Side-chain replacements in a nanobody directed at ClpS

The target is ClpS, a bacterial adaptor protein of the ATP-dependent Clp protease. Both the structures and the changes in binding described here are computer predictions, not measurements.

Target sequence: MKTELFPHLETIGEPESDTATIERFDAIEDNFAKAGNGYRVLLYNDDHTEVDDVIKQIIKATQCSVDKAVQIMLEAHHKGRAICYRGAREKCQKVALVLREIRLQCEVDCD

Starting nanobody: QVQLVESGGGLVQPGRSLRLSCAASGYTGDMFLMAWYRQAPGKQRELVASITITGIPNYADSVKGRFTISRDNGKNTVYLQMNSLKPEDTAVYYCNVNMRSYWGQGTQVTVSS

A model of the two together, with the target as the first chain:
């Protein structure tokens, strides 16, 4: 259960309510940055999709630079997977949907 | 049809240099990644160096500091400057575009006394 791709909404919504005073200010800023970028999209290696199509689709999905898209593709190829996007859950889900338009294998999980 | 024409190989003594060239034609997309591979007799083809469309290079550990990859996007050409050549560098050298399975005839590099 804890390894599910879509953690319970409670987990996302709960942690911010229960911190100490001064250290809470530092923790809040850290948690606020984490909550704003709490998710990631993992792209997996694919031996069937042409490299230029993978690169174009990463750019389409994430609006990253061509160099970043090439780096992501190379990392997925060499290491089996790469993080191609970090952000809010809803945006990560949209990125994953665009990647899947050409049947790329990807996951959305907590960062 | 994509055509890759490698040139510049030869027989040289250890410690000498060669410069390889590869012209790519017939490719109808962006050449996001150009690369040099090599294959020695009885061995698998291995990556030597790659370079992105914006000029960012990457090298195999065995050639770092000795080899320099470059490209001319206006000519669809990739180069490999090979310095301080060693007998271990003996191989047929192939260029590649976008990690596709298209290969040219390659160019032989032999480093021997």
């Amino acid at each position: 259960m804890k390894t599910e791709l879509f953690p319970h909404l409670e987990t996302i919504g709960e942690p911010e309510s229960d911190t100490a005073t001064i250290e809470r200010f530092d923790a809040i800023e850290d948690n606020f940055a984490k909550a704003g970028n709490g998710y990631r999209v993992l792209l997996y290696n694919d031996d069937h999709t042409e490299v230029d199509d993978v690169i174009k689709q990463i750019i389409k999905a994430t609006q990253c630079s061509v160099d970043k898209a090439v780096q992501i593709m190379l990392e997925a190829h060499h290491k089996g997977r790469a993080i191609c996007y970090r952000g809010a859950r809803e945006k990560c889900q949209k990125v994953a949907l665009v990647l899947r338009e050409i049947r790329l294998q990807c996951e959305v999980d907590c960062d | 049809q994509v055509q890759l024409v490698e040139s510049g190989g030869g027989l040289v003594q250890p410690g000498r240099s060669l410069r390889l060239s590869c012209a790519a034609s017939g490719y109808t997309g962006d050449m996001f990644l150009m690369a040099w591979y090599r294959q020695a007799p009885g061995k698998q083809r291995e990556l030597v160096a790659s370079i992105t469309i914006t000029g960012i290079p990457n090298y195999a550990d065995s050639v770092k500091g000795r080899f320099t990859i470059s490209r001319d996007n206006g000519k669809n050409t990739v180069y490999l400057q090979m310095n301080s050549l060693k007998p271990e560098d003996t191989a047929v050298y192939y260029c590649n575009v976008n990690m596709r399975s298209y290969w040219g005839q390659g160019t032989q590099v032999t480093v021997s006394s």

Residues are numbered sequentially along each chain, not by an antibody scheme. The nanobody sits on a largely helical surface. In CDR1, Tyr27 hydrogen-bonds to target Asp52, while Phe32 and Leu33 make nonpolar contacts. In CDR2, Thr52, Thr54 and Ile56 gather around target Asp67. In CDR3, Asn98 and Met99 rest against target Val51, and Arg100 pairs with target Glu50 and Asp52. Each step is made from, and compared with, the best design so far, called the baseline.

Step 1. Leucine 33, which touches target Leu74, goes to phenylalanine, and methionine 99, which lies against target Val51, Met73 and His77, goes to leucine. The variant is expected to be a weaker binder and is set aside. Phe33 adds contact with target Val70, and Leu99 exchanges target Val51 for Leu74. Both remain hydrophobic, so shape may be the difficulty, though neither can be blamed individually.

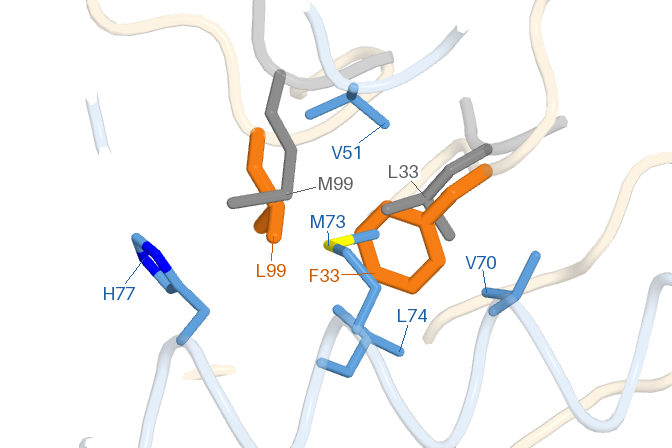
Leucine 33 to phenylalanine and methionine 99 to leucine beside target Val51, Val70, Met73, Leu74 and His77, with old side chains gray, new ones orange and target residues blue. The close-ups each come from a single predicted structure, whose polar contacts are dashed; a bond that most other predictions lack is treated as absent in the text.

Step 2. The replacements are phenylalanine 32 to leucine and arginine 100 to asparagine. The ring packs against target Asp52, Ile55, Lys56 and Val66, and the arginine forms salt bridges with target Glu50 and Asp52. The pair is predicted to be deleterious and is dropped. Leu32 no longer reaches target Lys56 or Val66, and Asn100 has no stable partner. Either loss could account for the result.

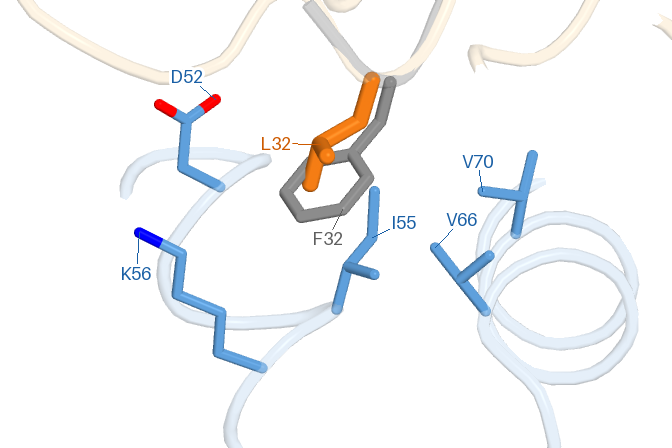
Phenylalanine 32 to leucine, with target Asp52, Ile55, Lys56, Val66 and Val70.

Step 3. Phenylalanine 32 to leucine is now combined with methionine 99 to leucine, altering the CDR1 contact around target Ile55 and the CDR3 contact around target Met73. A much weaker binder is expected, and the baseline stands. The nanobody shifts, Leu32 again misses target Lys56 and Val66, and Leu99 leaves target Val51. Trimming both hydrophobic contacts may loosen its seating.

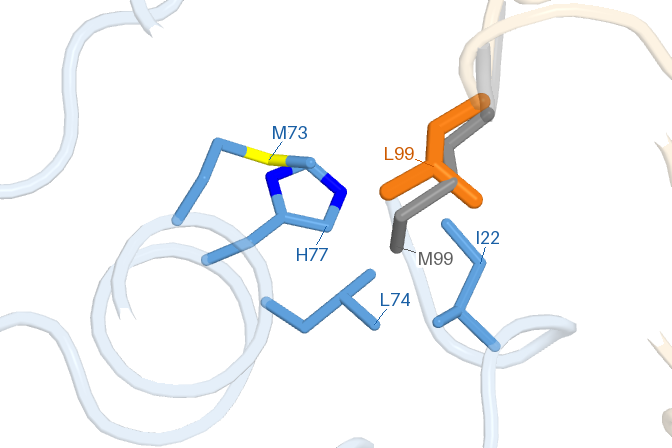
Methionine 99 to leucine near target Met73, Leu74 and His77, with the old binder superposed on the new pose.

Step 4. Tyrosine 27 goes to lysine, leucine 33 to arginine and arginine 100 to leucine. The original residues supply, respectively, a hydrogen bond to target Asp52, packing on target Leu74, and salt bridges to target Glu50 and Asp52. This set is predicted to be strongly deleterious and is discarded. No reliable pose emerges. A charge placed against target Leu74 is one plausible cause.

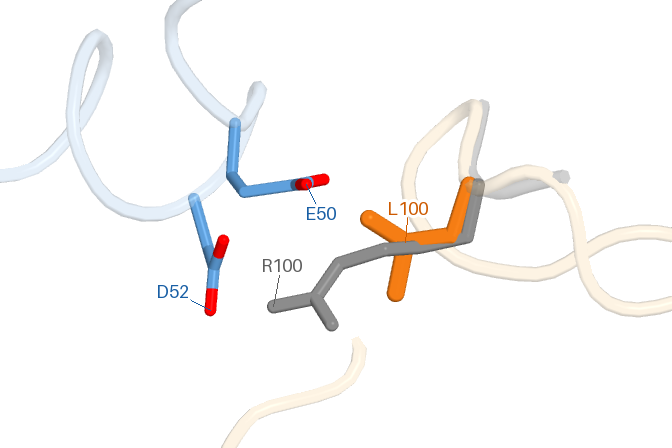
Arginine 100 to leucine beside target Glu50 and Asp52, with the variant overlaid on the baseline pose.

Step 5. Leucine 33 to phenylalanine, opposite target Leu74, accompanies arginine 100 to asparagine, opposite target Glu50 and Asp52. The result is expected to be a weaker binder and is not kept. Phe33 touches only the leucine its predecessor touched, so the extra bulk seems to offer nothing in return for the lost salt bridges.

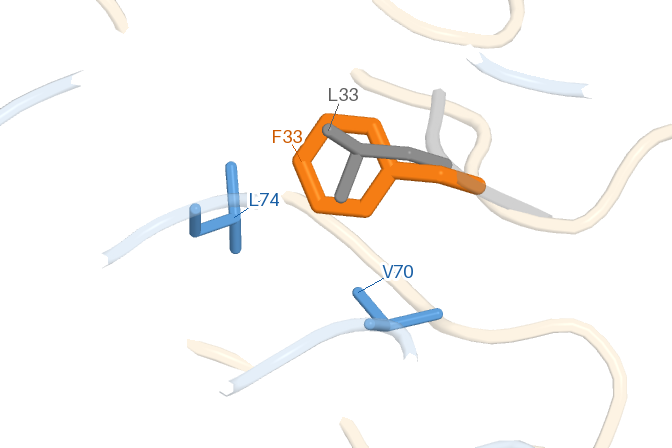
Leucine 33 to phenylalanine, with target Val70 and Leu74.

Step 6. Threonine 54 and isoleucine 56 both go to serine. Each packs against target Asp67, and the threonine also hydrogen-bonds to it. The change is predicted to be roughly neutral, leaving the baseline in place. Both serines hydrogen-bond to that carboxylate, so a new polar contact may offset the lost packing.

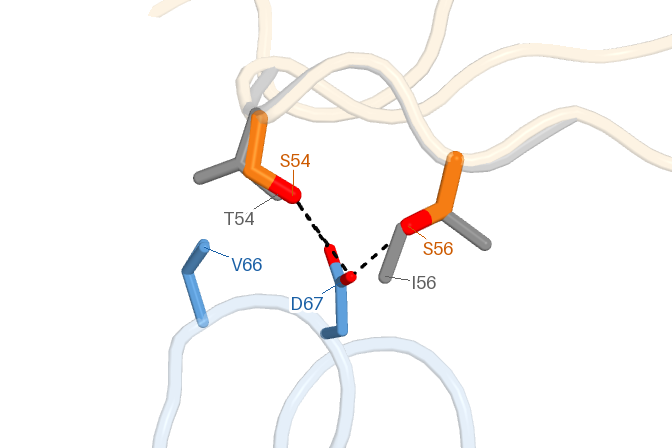
Threonine 54 and isoleucine 56 to serine near target Val66 and Asp67, with the old binder superposed on the new pose.

Step 7. Methionine 31, which has no steady contact, goes to alanine; threonine 54, bonded to target Asp67, to tyrosine; and asparagine 98, resting on target Val51, to glycine. The variant is expected to be a far weaker binder and is abandoned. Its placement is uncertain. Tyrosine may be too long for a site that accepts threonine or serine, but that effect is not isolated.

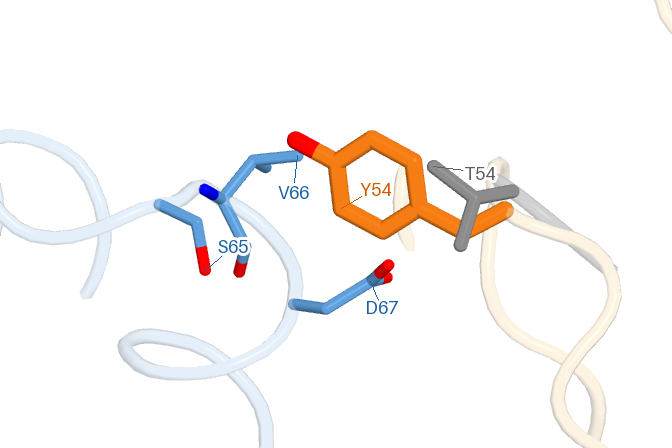
Threonine 54 to tyrosine near target Ser65, Val66 and Asp67, with the variant overlaid on the baseline pose.

Step 8. Methionine 99 to leucine is paired with arginine 100 to asparagine, changing the residue against target Val51, Met73 and His77 and the one bridging target Glu50 and Asp52. The combination is predicted to be beneficial and becomes the baseline. Leu99 retains target Met73 and His77, while Asn100 makes no lasting contact. In CDR1, Tyr27 releases target Asp52, and Asp30 gains a backbone hydrogen bond to it and a salt bridge to target Lys56. This rearrangement may outweigh the lost arginine contacts, despite bringing two aspartates close. In hindsight, the replacements at binder positions 32 and 33 probably drove the losses in steps 1, 2, 3 and 5.

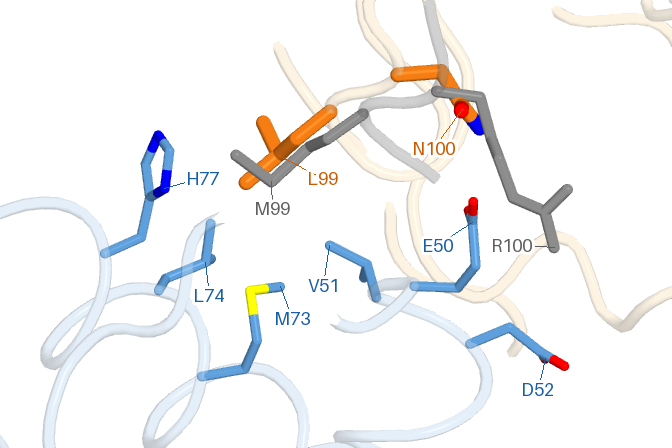
Methionine 99 to leucine and arginine 100 to asparagine, with target Glu50, Val51, Asp52, Met73, Leu74 and His77.

Step 9. Aspartate 30, engaged with target Asp52 and Lys56, goes to tyrosine; asparagine 98, on target Val51, to aspartate; and asparagine 100, without a partner, to valine. A much weaker binder is expected, so none is retained. The complex has no dependable pose. Removing the salt bridge and adding negative charge near an acidic patch could both contribute.

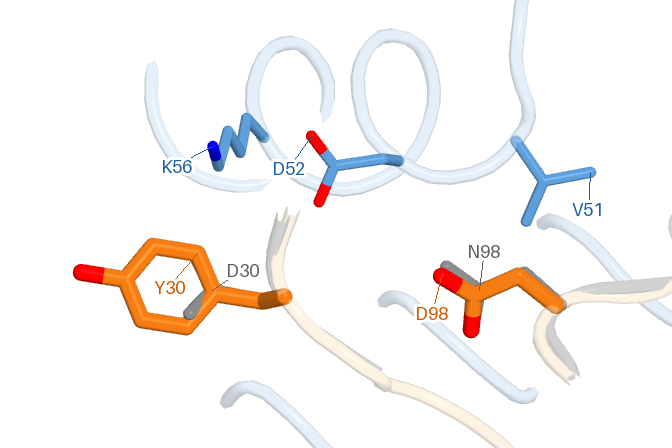
Aspartate 30 to tyrosine and asparagine 98 to aspartate near target Val51, Asp52 and Lys56, with the variant overlaid on the baseline pose.

Step 10. The replacements are tyrosine 27 to phenylalanine, isoleucine 56 to threonine and asparagine 98 to glycine. The first two old residues only graze target Asp52 and Asp67, respectively, and the third packs on target Val51. This variant is expected to be a stronger binder, and all three are carried forward. Thr56 hydrogen-bonds to target Asp67, while Phe27 and Gly98 make little or no contact. The backbones of binder Met31 and Phe32 now bond to target Asp52, and binder Leu33 reaches target Val70. The added hydroxyl and the room left by glycine may together allow a closer fit.

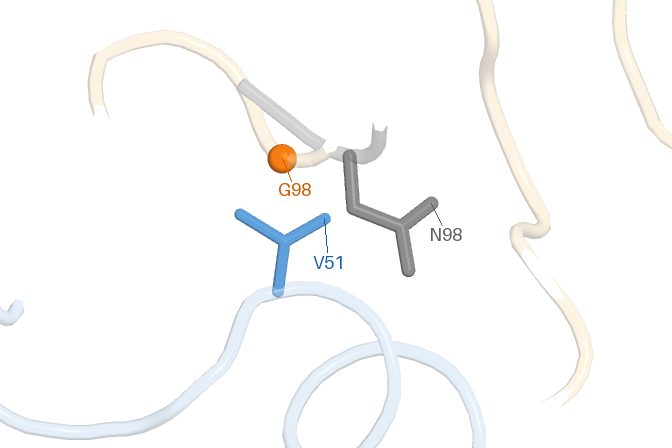
Asparagine 98 to glycine beside target Val51, with the old binder superposed on the new pose.

Step 11. Phenylalanine 32 goes to aspartate, leucine 33 to isoleucine and threonine 52 to proline. The ring spans target Asp52, Ile55, Lys56 and Val66, the leucine covers target Val70 and Leu74, and the threonine touches target Val70 and bonds to Asp67. The prediction is strongly deleterious, and the set is rejected. No credible pose remains. Aspartate would put charge on a partly nonpolar patch beside another carboxylate, and proline cannot donate a hydrogen bond.

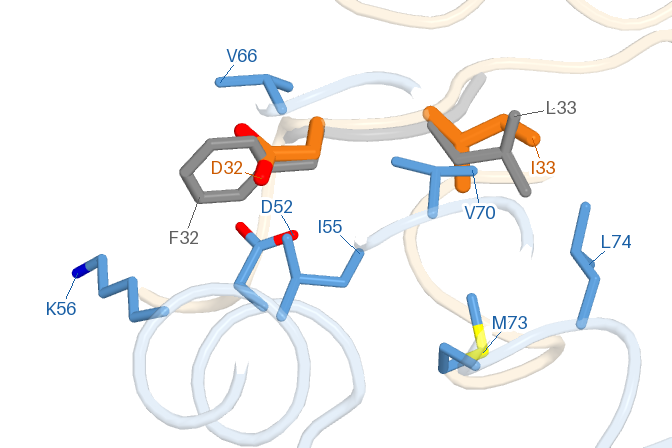
Phenylalanine 32 to aspartate and leucine 33 to isoleucine near target Asp52, Ile55, Val66, Val70 and Leu74, with the variant overlaid on the baseline pose.

Step 12. Phenylalanine 32, packed and backbone-bonded to target Asp52, goes to tyrosine. Glycine 98 and asparagine 100, which merely brush target Val51 and His77 respectively, revert to asparagine and arginine. The variant is expected to be a weaker binder and is not adopted. Tyr32 preserves the ring's packing, Asn98 rests on target Val51 and Arg100 pairs with target Glu50. However, binder residues 30 to 32 all lose their backbone bonds to target Asp52, which appear to matter more than the regained salt bridge.

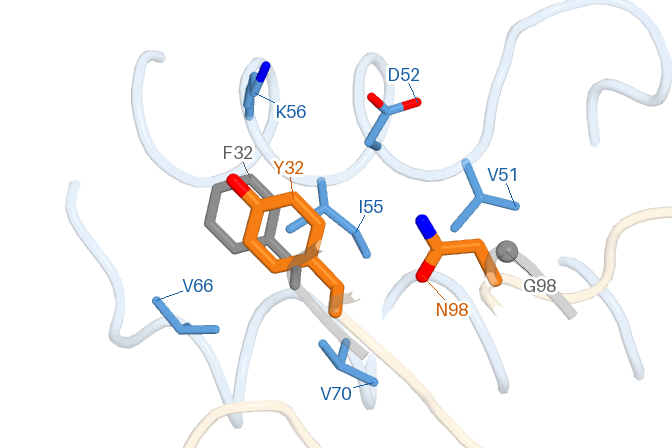
Phenylalanine 32 to tyrosine and glycine 98 to asparagine, with target Val51, Asp52, Ile55, Lys56 and Val66.

Step 13. Aspartate 30, backbone-bonded to target Asp52, goes to lysine. Leucine 99, against target Val51, Met73, Leu74 and His77, goes to phenylalanine, as does tyrosine 102, which packs on and hydrogen-bonds to target Glu50. These replacements are predicted to be strongly deleterious and are dropped. The pose moves: Lys30 keeps the backbone bond, but Phe99 loses target Met73 and Phe102 scarcely meets target Glu50. The missing hydroxyl and an ill-fitting ring are both possible causes.

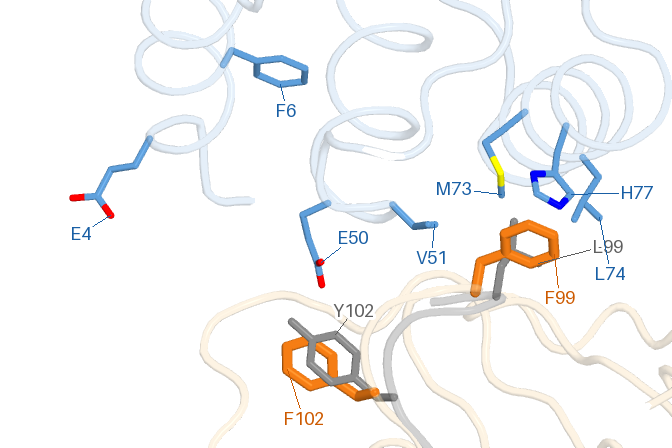
Leucine 99 and tyrosine 102 to phenylalanine, with target Glu50, Val51, Met73, Leu74 and His77.

Step 14. Phenylalanine 32 to aspartate, threonine 52 to leucine and leucine 99 to phenylalanine alter the contacts around target Ile55, Asp67 and Met73, respectively. The expectation is a far weaker binder, and the baseline holds. The variant cannot be placed with confidence, perhaps because it removes an aromatic contact and a hydrogen-bonding hydroxyl while crowding CDR3.

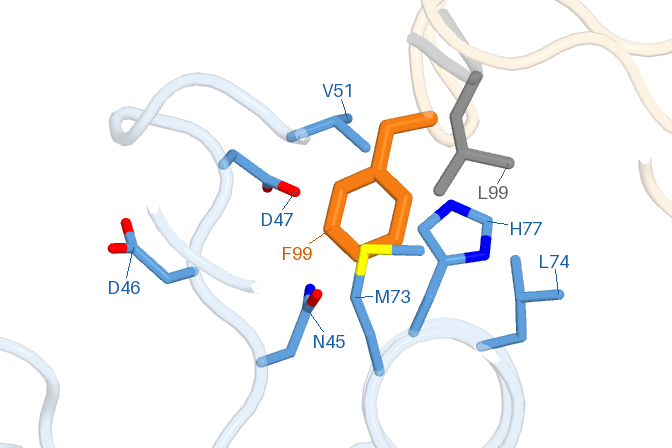
Leucine 99 to phenylalanine near target Val51, Met73, Leu74 and His77.

Step 15. Threonine 52 goes to phenylalanine and threonine 54 to tyrosine. Both threonines hydrogen-bond to target Asp67, and they touch target Val70 and Val66, respectively. The pair is predicted to be strongly deleterious and is discarded. Again there is no trustworthy pose. Large rings probably cannot fit where short side chains hold their hydroxyls against the carboxylate.

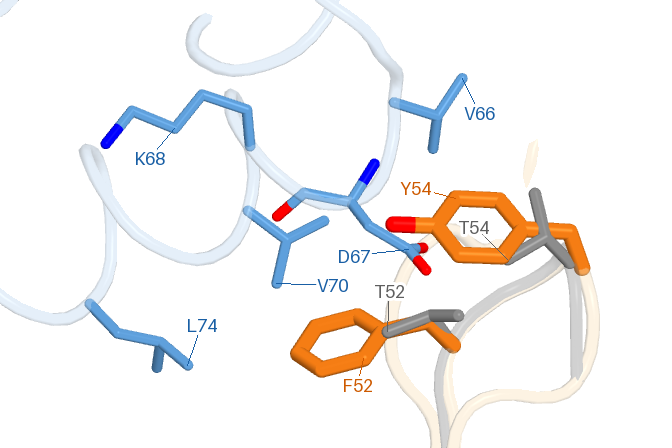
Threonine 52 to phenylalanine and threonine 54 to tyrosine near target Val66, Asp67 and Val70, with the variant overlaid on the baseline pose.

Step 16. Glycine 29, in slight contact with target Asp52, goes to serine, and serine 50, with no steady partner, goes to asparagine. A stronger binder is expected, and this becomes the baseline. Ser29 packs against and hydrogen-bonds to target Asp52, Asn50 grazes target Leu74, and binder Thr52 gains packing on target Asp67. The additional hydrogen bond is the likeliest explanation, although the replacements are not tested separately.

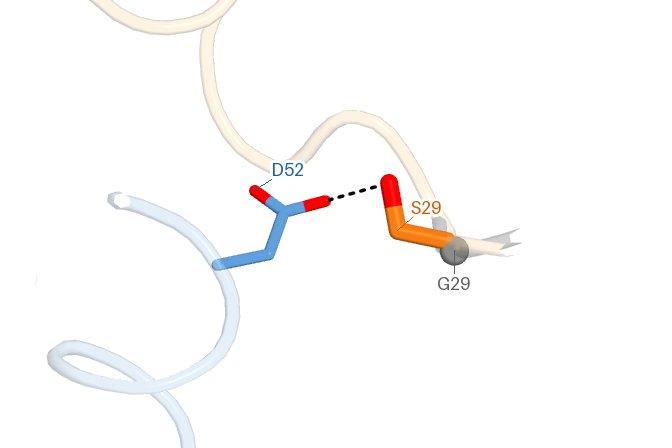
Glycine 29 to serine beside target Asp52, with the old binder superposed on the new pose.

Step 17. Threonine 56, bonded to target Asp67, goes to serine, and asparagine 100, at the edge of target His77, goes to tyrosine. The change is predicted to be deleterious and is not kept. Ser56 maintains the bond and Tyr100 packs on the histidine, while binder Thr52 loses its packing on target Asp67. These small differences do not clearly explain the result.

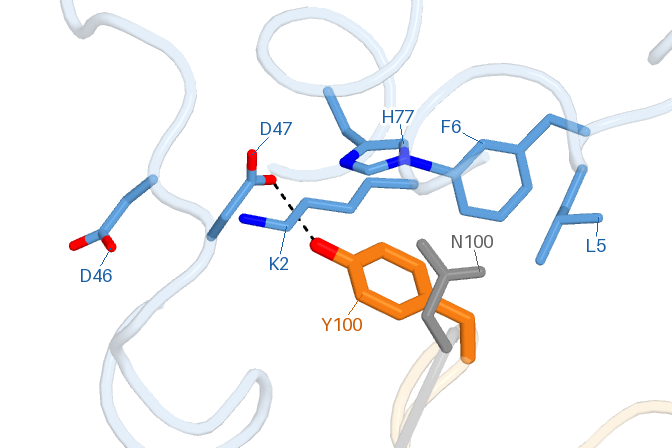
Asparagine 100 to tyrosine near target Asp46, Asp47 and His77, with the old binder superposed on the new pose.

Step 18. Proline 57, which has no stable contact, goes to valine, and tyrosine 102, packed and bonded to target Glu50, goes to glutamate. The variant is expected to be a much weaker binder and is set aside. Neither new residue engages the target. Glu102 is probably repelled by target Glu50, though losing proline could also disturb CDR2.

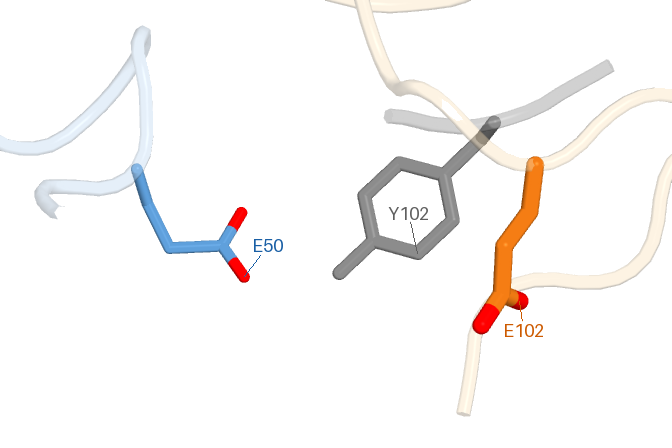
Tyrosine 102 to glutamate, with target Glu50.

The best design overall is that of step 16, which carries Phe27, Ser29, Asn50, Thr56, Gly98, Leu99 and Asn100. It has a confidently modelled interface and is expected to be a much stronger binder than the starting nanobody.

Final sequence: QVQLVESGGGLVQPGRSLRLSCAASGFTSDMFLMAWYRQAPGKQRELVANITITGTPNYADSVKGRFTISRDNGKNTVYLQMNSLKPEDTAVYYCNVGLNSYWGQGTQVTVSS

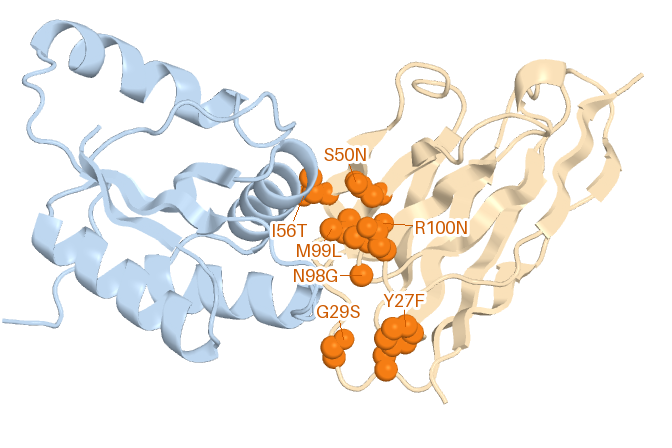
The whole final complex, with the target pale blue, the binder pale orange and side chains that differ from the start as orange spheres.

The predictions favor a binder that meets three target carboxylates with neutral hydrogen-bond donors. Target Asp52 takes binder Ser29 and the backbone of residues 30 to 32, target Asp67 takes short hydroxyl side chains at binder positions 52, 54 and 56, and target Glu50 takes binder Tyr102. Between these, the favored packing comes from binder Phe32 over target Ile55, Lys56 and Val66, binder Leu33 on target Val70 and Leu74, and binder Leu99 among target Val51, Met73, Leu74 and His77. Glycine at binder position 98 accompanies the best fit, and arginine at 100 is dispensable. Because the replacements come in groups, individual preferences remain inferences, but the predictions argue against shrinking Phe32, placing rings at binder positions 33, 52, 54 or 99, putting charge on the nonpolar patches, and setting an acidic side chain against target Glu50.